Tuning an antibody against a bacterial DNA-binding protein

The surface this antibody Fv covers on its target, a bacterial DNA-binding protein, is mostly helical. It combines an aromatic and aliphatic patch, a lysine-rich turn and a stretch near the C-terminus.

Target sequence: MEILTPKEASELLKISEYTVLDYARKGKIPARKVANRWRFSKDELIGWFGAPALDILLKEAEQEYREGKTVRLWPSEQ

Starting antibody: VH: QVQLVQSGAEVKKPGASVKVSCKASGYNFLLNSAVWVRQAPGQGLEWMGDLVLIQGLTFYSENFKGRVTMTRDTSTSTVYMELSSLRSEDTAVYYCARQKLFDSFLTHWGQGTLVTVSS VL: DIQMTQSPSSLSASVGDRVTITCQASQDIDILLSWYQQKPGKAPKLLIYYADNLEDGVPSRFSGSGSGQDYTLTISSLQPEDFATYYCLQSWSSESTFGQGTKLEIK

Here is the predicted structure of the unmutated complex.
């Protein structure tokens, strides 16, 4: 089981680390506090979306970046 | 493009329930939340709840917890808000609003649905 | 539950005036605040997100600022079409909260 830090989860989801932590705090993505630090199961994150929806999310994020669209400065970066 | 089209006005008696629909188009339905907001006549906006569409996960305002249920039908890209045990104070315009997944603001709003509760 | 207090509740101003509306949160909401404009009989419209980001298509006379508990919406030169009610919304908690609104009347 691969366990991710907030930074690694942000890289997987292509969103800012701030957004990962915000959603974890709100209970809007699967997350656990271990020793007062947020940790994420990679399999739980992928399963939470389902592979088809996650793939769409990541393709939309990549397209916005490649087109030079205004990256939302805070808290969602792409 | 992006549209949220709500069901028509309703007139209800106290103690009844109402179910308002909101059909979404122009965006990837599951990669969003639907937020419900109401406004009593002459009053401000009141946040009711948030439905995270990918999981069907709900977050309700404590003011409505126990009386409000938010659901979705993915096959028709439609969200629903049901409010039970209606009182005259529940007379309001009810809005659905779009919140993109991972955003924390409401980008698009439905036209509103007037619900009137009168004896 | 996070309470949002808007000030003032209403005001009158002339075309060309600079208008400032404030929201105070009952706790730190770390810029997770958005501003909405609502005209009579219409749905609200997003103006500002994350305290100071202008939504596409919103005139540049609108701006937002703030951090922590204190946030401000500014209209630098009021226009006749800015007659509306303005709301802030906090999104720091899973239960969001609107301010009570500020009704702006044009003299």
């Amino acid at each position: 089981m691969e366990i991710l830090t907030p930074k690694e989860a942000s890289e997987l989801l292509k969103i800012s680390e701030y957004t990962v932590l915000d959603y974890a705090r709100k209970g809007k993505i699967p997350a656990r506090k271990v020793a007062n630090r947020w940790r994420f199961s990679k399999d739980e994150l992928i399963g939470w979306f389902g592979a088809p929806a996650l793939d769409i999310l990541l393709k939309e994020a990549e397209q916005e970046y490649r087109e030079g669209k205004t990256v939302r400065l805070w808290p969602s970066e792409q | 493009q992006v549209q949220l089209v709500q069901s028509g006005a309703e007139v209800k008696k106290p103690g009844a329930s109402v179910k308002v629909s909101c059909k979404a188009s122009g965006y990837n339905f599951l990669l969003n939340s639907a937020v419900w907001v109401r406004q009593a006549p002459g009053q401000g906006l009141e946040w009711m709840g948030d439905l995270v569409l990918i999981q069907g996960l709900t977050f309700y305002s404590e003011n409505f917890k126990g009386r409000v249920t938010m659901t979705r039908d993915t096959s028709t890209s439609t969200v629903y808000m049901e409010l039970s045990s209606l009182r005259s104070e529940d007379t309001a315009v009810y809005y659905c609003a779009r919140q993109k997944l991972f955003d924390s603001f409401l980008t698009h709003w439905g036209q509103g649905t007037l619900v009137t509760v009168s004896s | 539950d996070i309470q949002m207090t808007q000030s003032p509740s209403s005001l009158s101003a002339s075309v060309g005036d600079r208008v400032t509306i404030t929201c105070q949160a009952s706790q730190d909401i770390d810029i997770l605040l958005s501003w909405y404009q609502q005209k009579p009989g219409k749905a609200p419209k997003l103006l500002i997100y994350y305290a100071d980001n202008l939504e596409d298509g919103v005139p540049s006379r609108f701006s937002g600022s703030g951090s922590g508990q204190d946030y401000t919406l500014t209209i630098s030169s009021l226009q006749p079409e800015d007659f509306a009610t303005y709301y802030c919304l906090q999104s720091w908690s899973s239960e969001s909260t609107f301010g009570q609104g500020t009704k702006l009347e044009i003299k």

All structures and binding effects here come from computation, and none has been measured. Antibody residues carry H: (heavy) or L: (light) and are numbered sequentially along each chain; unprefixed residues belong to the target. Each variant is built on the current lead, initially the starting antibody, and compared with it.

1. H:p.Gln55Lys, H:p.Asp103Gln and L:p.Asn53Lys come first. H:Gln55 in CDR-H2 hydrogen-bonds to the Trp48 backbone, H:Asp103 in CDR-H3 forms a salt bridge with Arg72, and L:Asn53 grazes Leu73. For this variant, predicted binding stays about the same, so the lead stands. That hydrogen bond and the salt bridge both vanish, suggesting that neither is essential, although new packing of L:Ser94 on Lys26 may compensate.

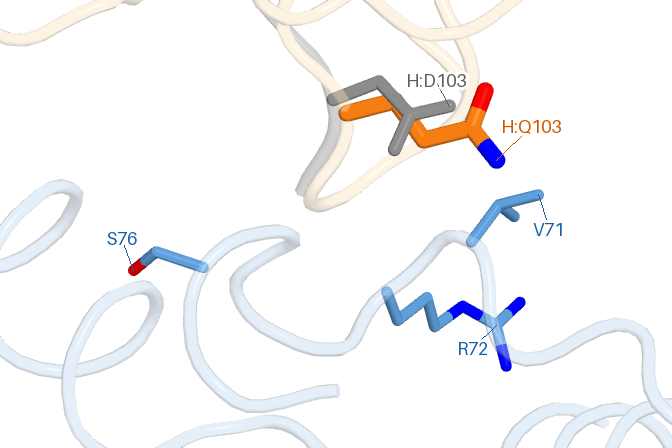
H:p.Asp103Gln near Val71 and Arg72, with the old side chain gray, the new one orange and target residues blue. Throughout, dashed lines are the polar contacts of just the one model drawn; the discussion ignores those that don't recur across predictions.

2. H:p.Gln55Arg joins L:p.Leu32Tyr and L:p.Ser94Thr. H:Gln55 contacts Trp48, L:Leu32 in CDR-L1 rests on Tyr18, and L:Ser94 brushes Lys26. With these mutations, the binder is predicted to hold the target about as firmly, and none is kept. The larger L:Tyr32 also reaches Asp22 and Trp74, but lost hydrogen bonds to Tyr18, Tyr23 and Trp48 may offset this.

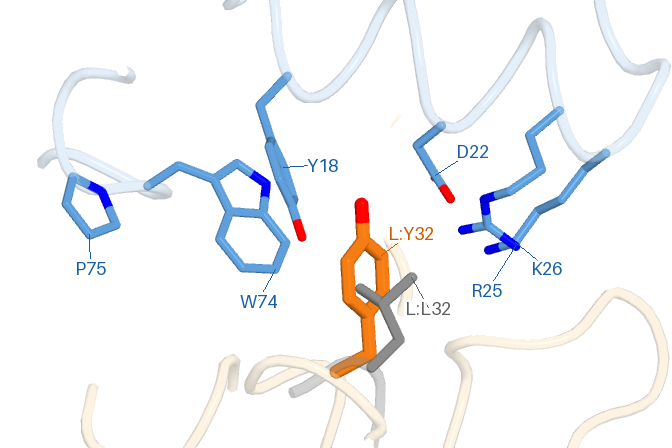
L:p.Leu32Tyr among Tyr18, Asp22 and Trp74.

3. H:p.Asn28Phe is paired with H:p.Gln55Arg. H:Asn28 in CDR-H1 only skims Ile56 and Glu60, while H:Gln55 bonds to Trp48. What the pair produces is tighter predicted binding, and it becomes the current lead. H:Phe28 lies against Ala53 and Ile56, and H:Arg55 against Trp48. Covering nonpolar helix surface with a ring is a plausible cause, though neither mutation is tested alone.

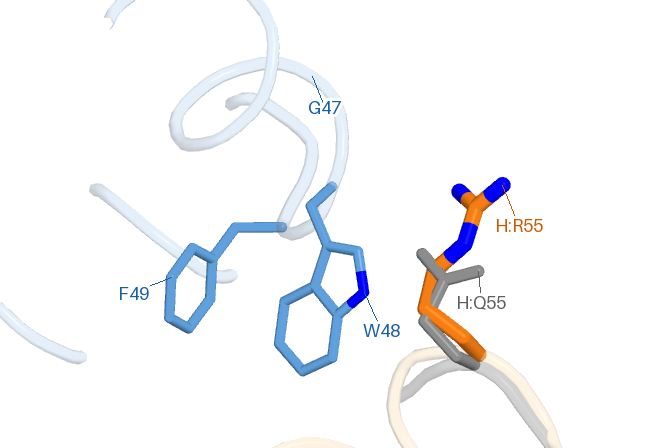
H:p.Gln55Arg beside Gly47, Trp48 and Phe49.

4. H:p.Ser33Glu, H:p.Leu57Gln and L:p.Ser93Thr alter loosely engaged positions. H:Ser33 has no stable contact, H:Leu57 grazes Gly27, and L:Ser93 grazes Arg25 and Lys26. The predicted result is an improvement, and all three carry forward. H:Glu33 forms a salt bridge with Lys28 and a hydrogen bond with Tyr23, H:Gln57 bonds to the Gly27 backbone, and L:Thr93 remains peripheral. Polar partners appear to suit this basic turn. In this lead's model, H:Arg55 also bonds to the Gly47 and Trp48 backbone.

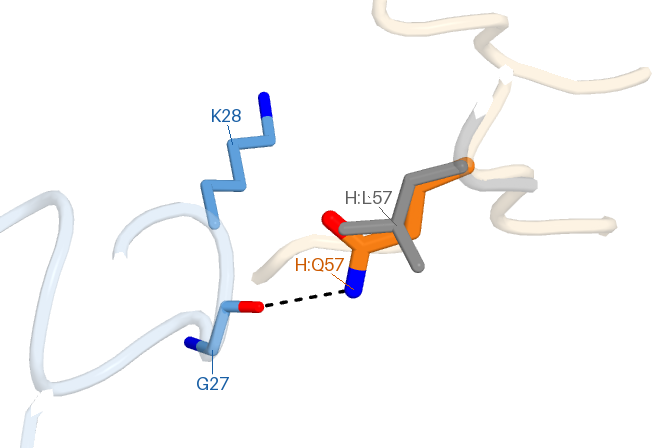
H:p.Leu57Gln beside Gly27 and Lys28.

5. H:p.Arg55Asp, H:p.Phe59Leu and L:p.Leu32Ile replace that backbone-binding arginine and the residues resting on Lys28 and Tyr18, respectively. The variant brings a large loss of predicted affinity and is dropped. H:Asp55 still bonds to Trp48, but cannot donate hydrogen bonds to backbone carbonyls as arginine can. H:Leu59 stays on Lys28, while L:Ile32 leaves Tyr18 for Trp74 and Pro75. Any of these could contribute.

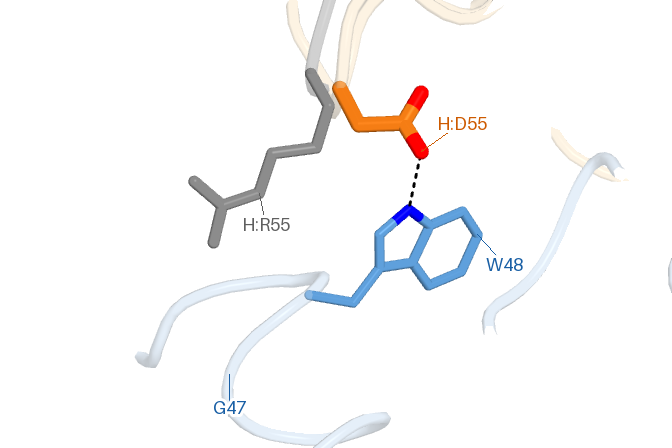
H:p.Arg55Asp beside Gly47 and Trp48.

6. H:p.Leu31Gly and H:p.Phe102Ile come with L:p.Leu32Pro and L:p.Ser91Asn. H:Leu31 covers Phe49, Ala53, Ile56 and Leu57, and H:Phe102 nestles among Ile15, Thr19, Tyr23, Ile29, Phe49 and Leu57. L:Leu32 touches Tyr18, and the L:Ser91 backbone bonds to Lys26. If these mutations are introduced, binding is expected to weaken sharply, so the lead stays. No reliable bound arrangement emerges, leaving new contacts unknown. Shrinking central hydrophobic side chains may be responsible, as may proline's constraint on its loop.

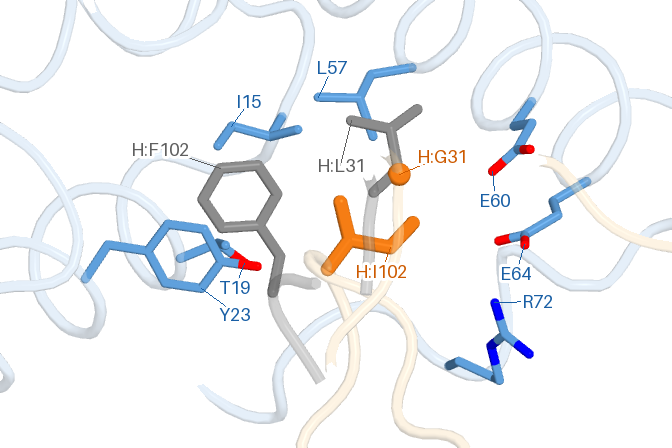
H:p.Phe102Ile and H:p.Leu31Gly with Ile15, Thr19, Tyr23 and Leu57.

7. H:p.Arg55Asn, H:p.Asp103Asn and L:p.Thr93Asp change the partners of Gly47 and Trp48, of Arg72, and, loosely, of Arg25 and Lys26. For this variant, binding probably deteriorates, and it is set aside. All three new residues merely brush the target. Since variant 1 tolerates losing the Arg72 salt bridge, asparagine's short reach at H:55 is the likelier explanation.

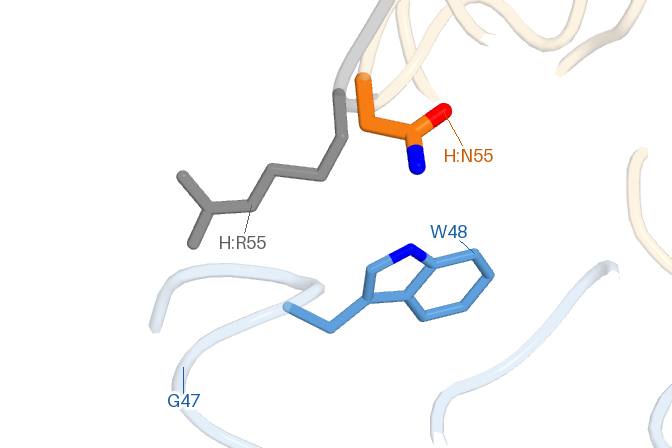
H:p.Arg55Asn near Gly47 and Trp48.

8. H:p.Phe28Asn restores the starting residue where the ring covers Ala53 and Ile56, and H:p.Arg55Lys replaces the arginine at Gly47 and Trp48. With both, the binder holds the target less firmly in the prediction, and the lead is retained. H:Asn28 makes only glancing contact, and H:Lys55 touches Trp48 without the backbone bonds. Positive charge alone does not seem to preserve those bonds, though the missing ring could equally explain the decline.

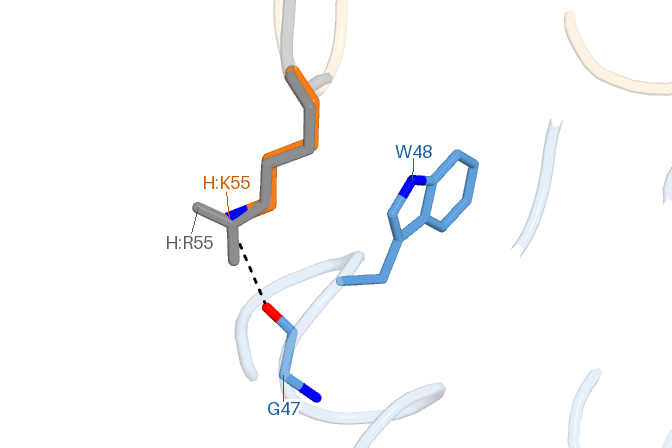
H:p.Arg55Lys near Gly47 and Trp48.

9. H:p.Arg55Tyr and H:p.Phe102Tyr place tyrosines at the Gly47 and Trp48 backbone site and in the hydrophobic pocket beside Tyr23. What they produce is much weaker predicted binding, and neither is kept. H:Tyr55 bonds to the Trp48 backbone and reaches Phe49, but the antibody shifts: H:Tyr102 loses Ile29 and Leu57, and H:Phe28 leaves its helix. The pocket may have no room for a hydroxyl, or the ring at H:55 may displace the binder.

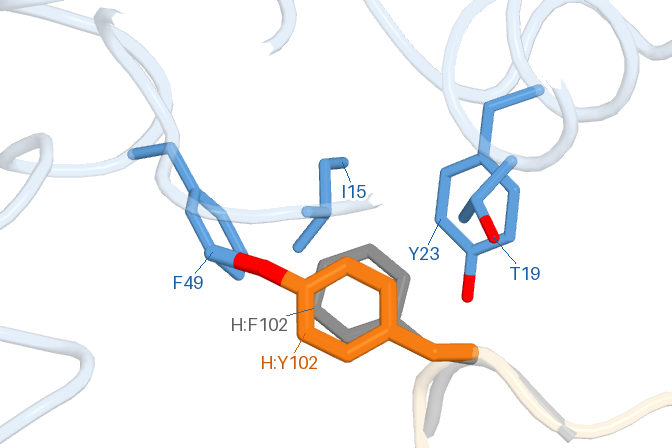
H:p.Phe102Tyr among Ile15, Thr19, Tyr23 and Phe49, with the old binder overlaid on the new pose.

10. H:p.Asp103Gln returns with L:p.Trp92Phe in CDR-L3. The aspartate pairs with Arg72, and the tryptophan lies on Arg25 and bonds to it through the backbone. The computed result is a neutral change, leaving the lead in place. Both replacements touch the target only lightly, while L:Ile31 picks up Trp74. The salt bridge again looks dispensable, perhaps because water competes well for such charges.

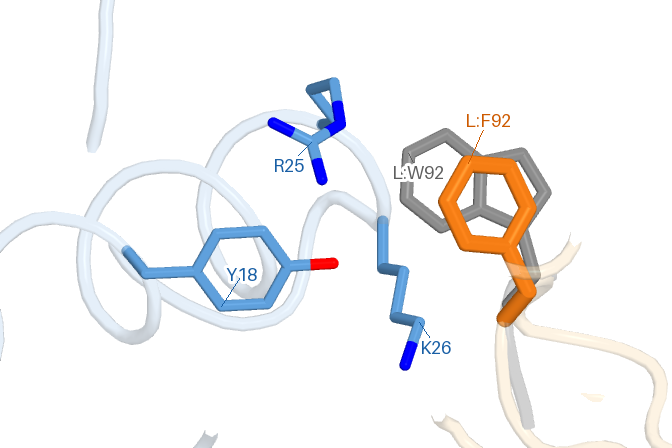
L:p.Trp92Phe with Tyr18, Arg25 and Lys26.

11. H:p.Phe59Glu and L:p.Ser94Glu introduce acids where the old residues lie against Lys28 and Lys26. This variant shows a large loss of predicted affinity and is discarded. H:Glu59 finds no lasting contact, and L:Glu94 touches Lys26 without a salt bridge. Lys28 already pairs with H:Glu33 and H:Asp50, so a ring along its hydrocarbon stem may be worth more than another charge.

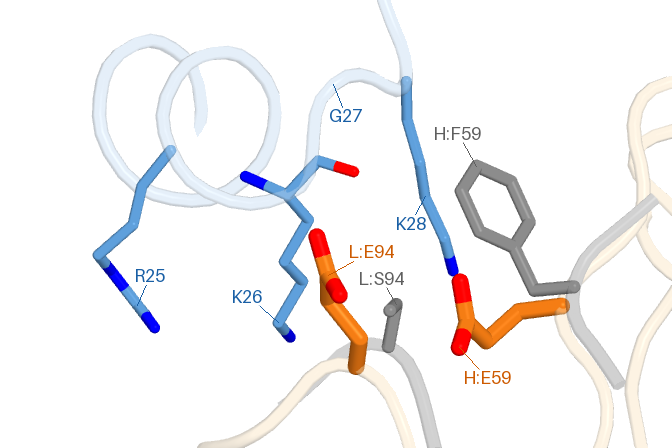
L:p.Ser94Glu and H:p.Phe59Glu near Lys26 and Lys28.

12. H:p.Asp103Leu, H:p.Thr107Asp, L:p.Asp30Gly and L:p.Ile31Phe arrive together. H:Asp103 pairs with Arg72, L:Asp30 packs against and hydrogen-bonds to Tyr18, and the other two lack stable contacts. If they are introduced, binding is predicted to improve, and all four enter the current lead. H:Leu103 covers Val71 and Arg72, L:Phe31 meets Trp74, and L:Gly30 keeps the backbone bond to Tyr18; H:Asp107 makes no lasting contact. H:Phe105 and L:Tyr49 also gain Val71, and L:Leu32 gains Trp74. Broader nonpolar coverage of the C-terminal stretch probably explains the group's effect.

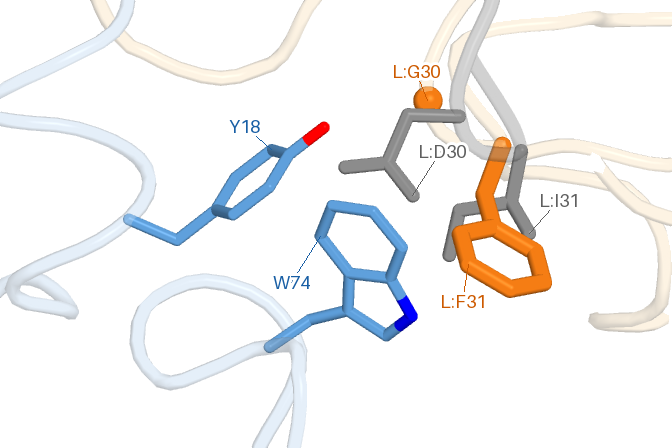
L:p.Asp30Gly and L:p.Ile31Phe with Tyr18 and Trp74.

13. H:p.Phe59Asp replaces the ring on Lys28, and L:p.Ser91Tyr enlarges a residue whose backbone bonds to Lys26. For this variant, binding probably deteriorates, so the lead is unchanged. L:Tyr91 keeps the bond, but H:Asp59 scarcely reaches Lys28 and L:Leu32 loses Trp74. As in variant 11, an acid seems a poor substitute for the ring.

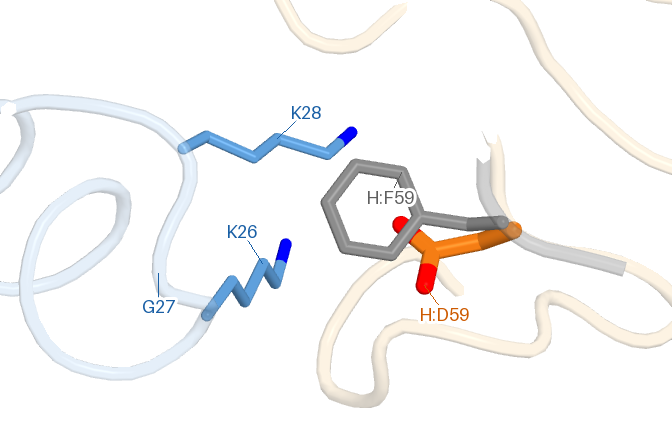
H:p.Phe59Asp near Lys26, Gly27 and Lys28.

14. H:p.Arg55Trp, L:p.Tyr50Met and L:p.Thr93Gln change residues that bond to Gly47 and Trp48, rest on Trp74 and graze Lys26, respectively. With them, the modelled binder holds the target far less firmly, and they are rejected. H:Trp55 spreads over Ile29, Pro30 and Trp48 without the backbone bonds. L:Met50 touches Val71 and Trp74, and L:Gln93 remains marginal. H:Leu101 loses Trp48 and L:Leu32 loses Trp74, so added bulk may be disturbing the existing fit.

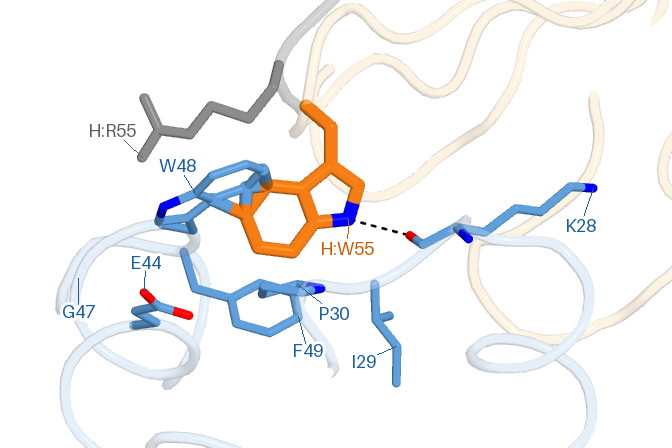
H:p.Arg55Trp among Ile29, Pro30, Gly47 and Trp48.

15. H:p.Leu101Ala shortens a CDR-H3 side chain lying on Tyr23, Trp48 and Phe49, while L:p.Leu32Ile reshapes one spanning Tyr18 and Trp74. What results is weaker predicted binding, and neither is adopted. H:Ala101 hardly reaches the target, L:Ile32 keeps only Tyr18, and H:Arg55 loses its backbone bonds. Reduced packing on the target's aromatic rings is the likely cost.

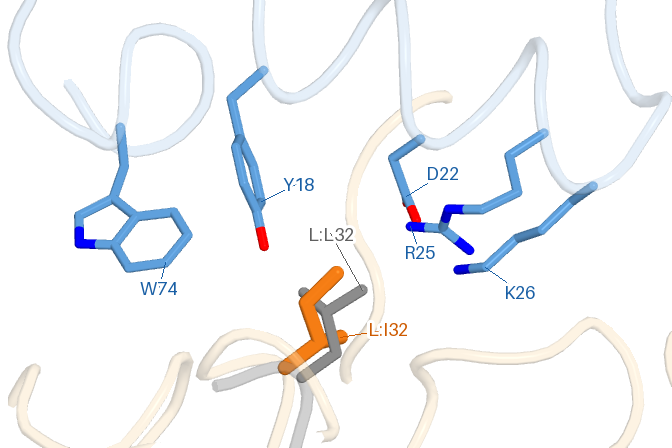
L:p.Leu32Ile with Tyr18 and Trp74.

Variant 12, which inherits the mutations of variants 3 and 4, is the best overall. It has a confidently modelled interface and is predicted to bind far better than the starting antibody.

Final antibody: VH: QVQLVQSGAEVKKPGASVKVSCKASGYFFLLNEAVWVRQAPGQGLEWMGDLVLIRGQTFYSENFKGRVTMTRDTSTSTVYMELSSLRSEDTAVYYCARQKLFLSFLDHWGQGTLVTVSS VL: DIQMTQSPSSLSASVGDRVTITCQASQDIGFLLSWYQQKPGKAPKLLIYYADNLEDGVPSRFSGSGSGQDYTLTISSLQPEDFATYYCLQSWTSESTFGQGTKLEIK

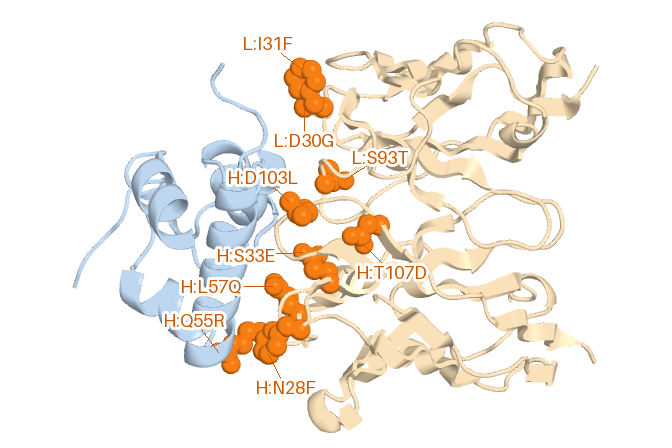
The final complex, with the target pale blue, the binder pale orange and side chains that differ from the start as orange spheres.

Although the mutations are all tested in groups, the predictions favor a consistent pattern. A hydrophobic center of H:Phe102, H:Leu101 and H:Leu31 covers the patch around Tyr23, Phe49 and Leu57, with H:Phe28 extending it to Ala53 and Ile56. Arginine at H:55 suits the Gly47 and Trp48 backbone. The basic turn favors acids at H:33 and H:50, a hydrogen-bonding glutamine at H:57 and a ring at H:59. Around Val71 and Trp74, nonpolar residues such as H:Leu103, L:Phe31 and L:Leu32 are favored, and the Arg72 salt bridge appears expendable. The predictions argue against shrinking the central hydrophobic residues, adding a hydroxyl at H:102, putting short or aromatic side chains at H:55, and trading H:Phe59 for an acid just because a lysine is near.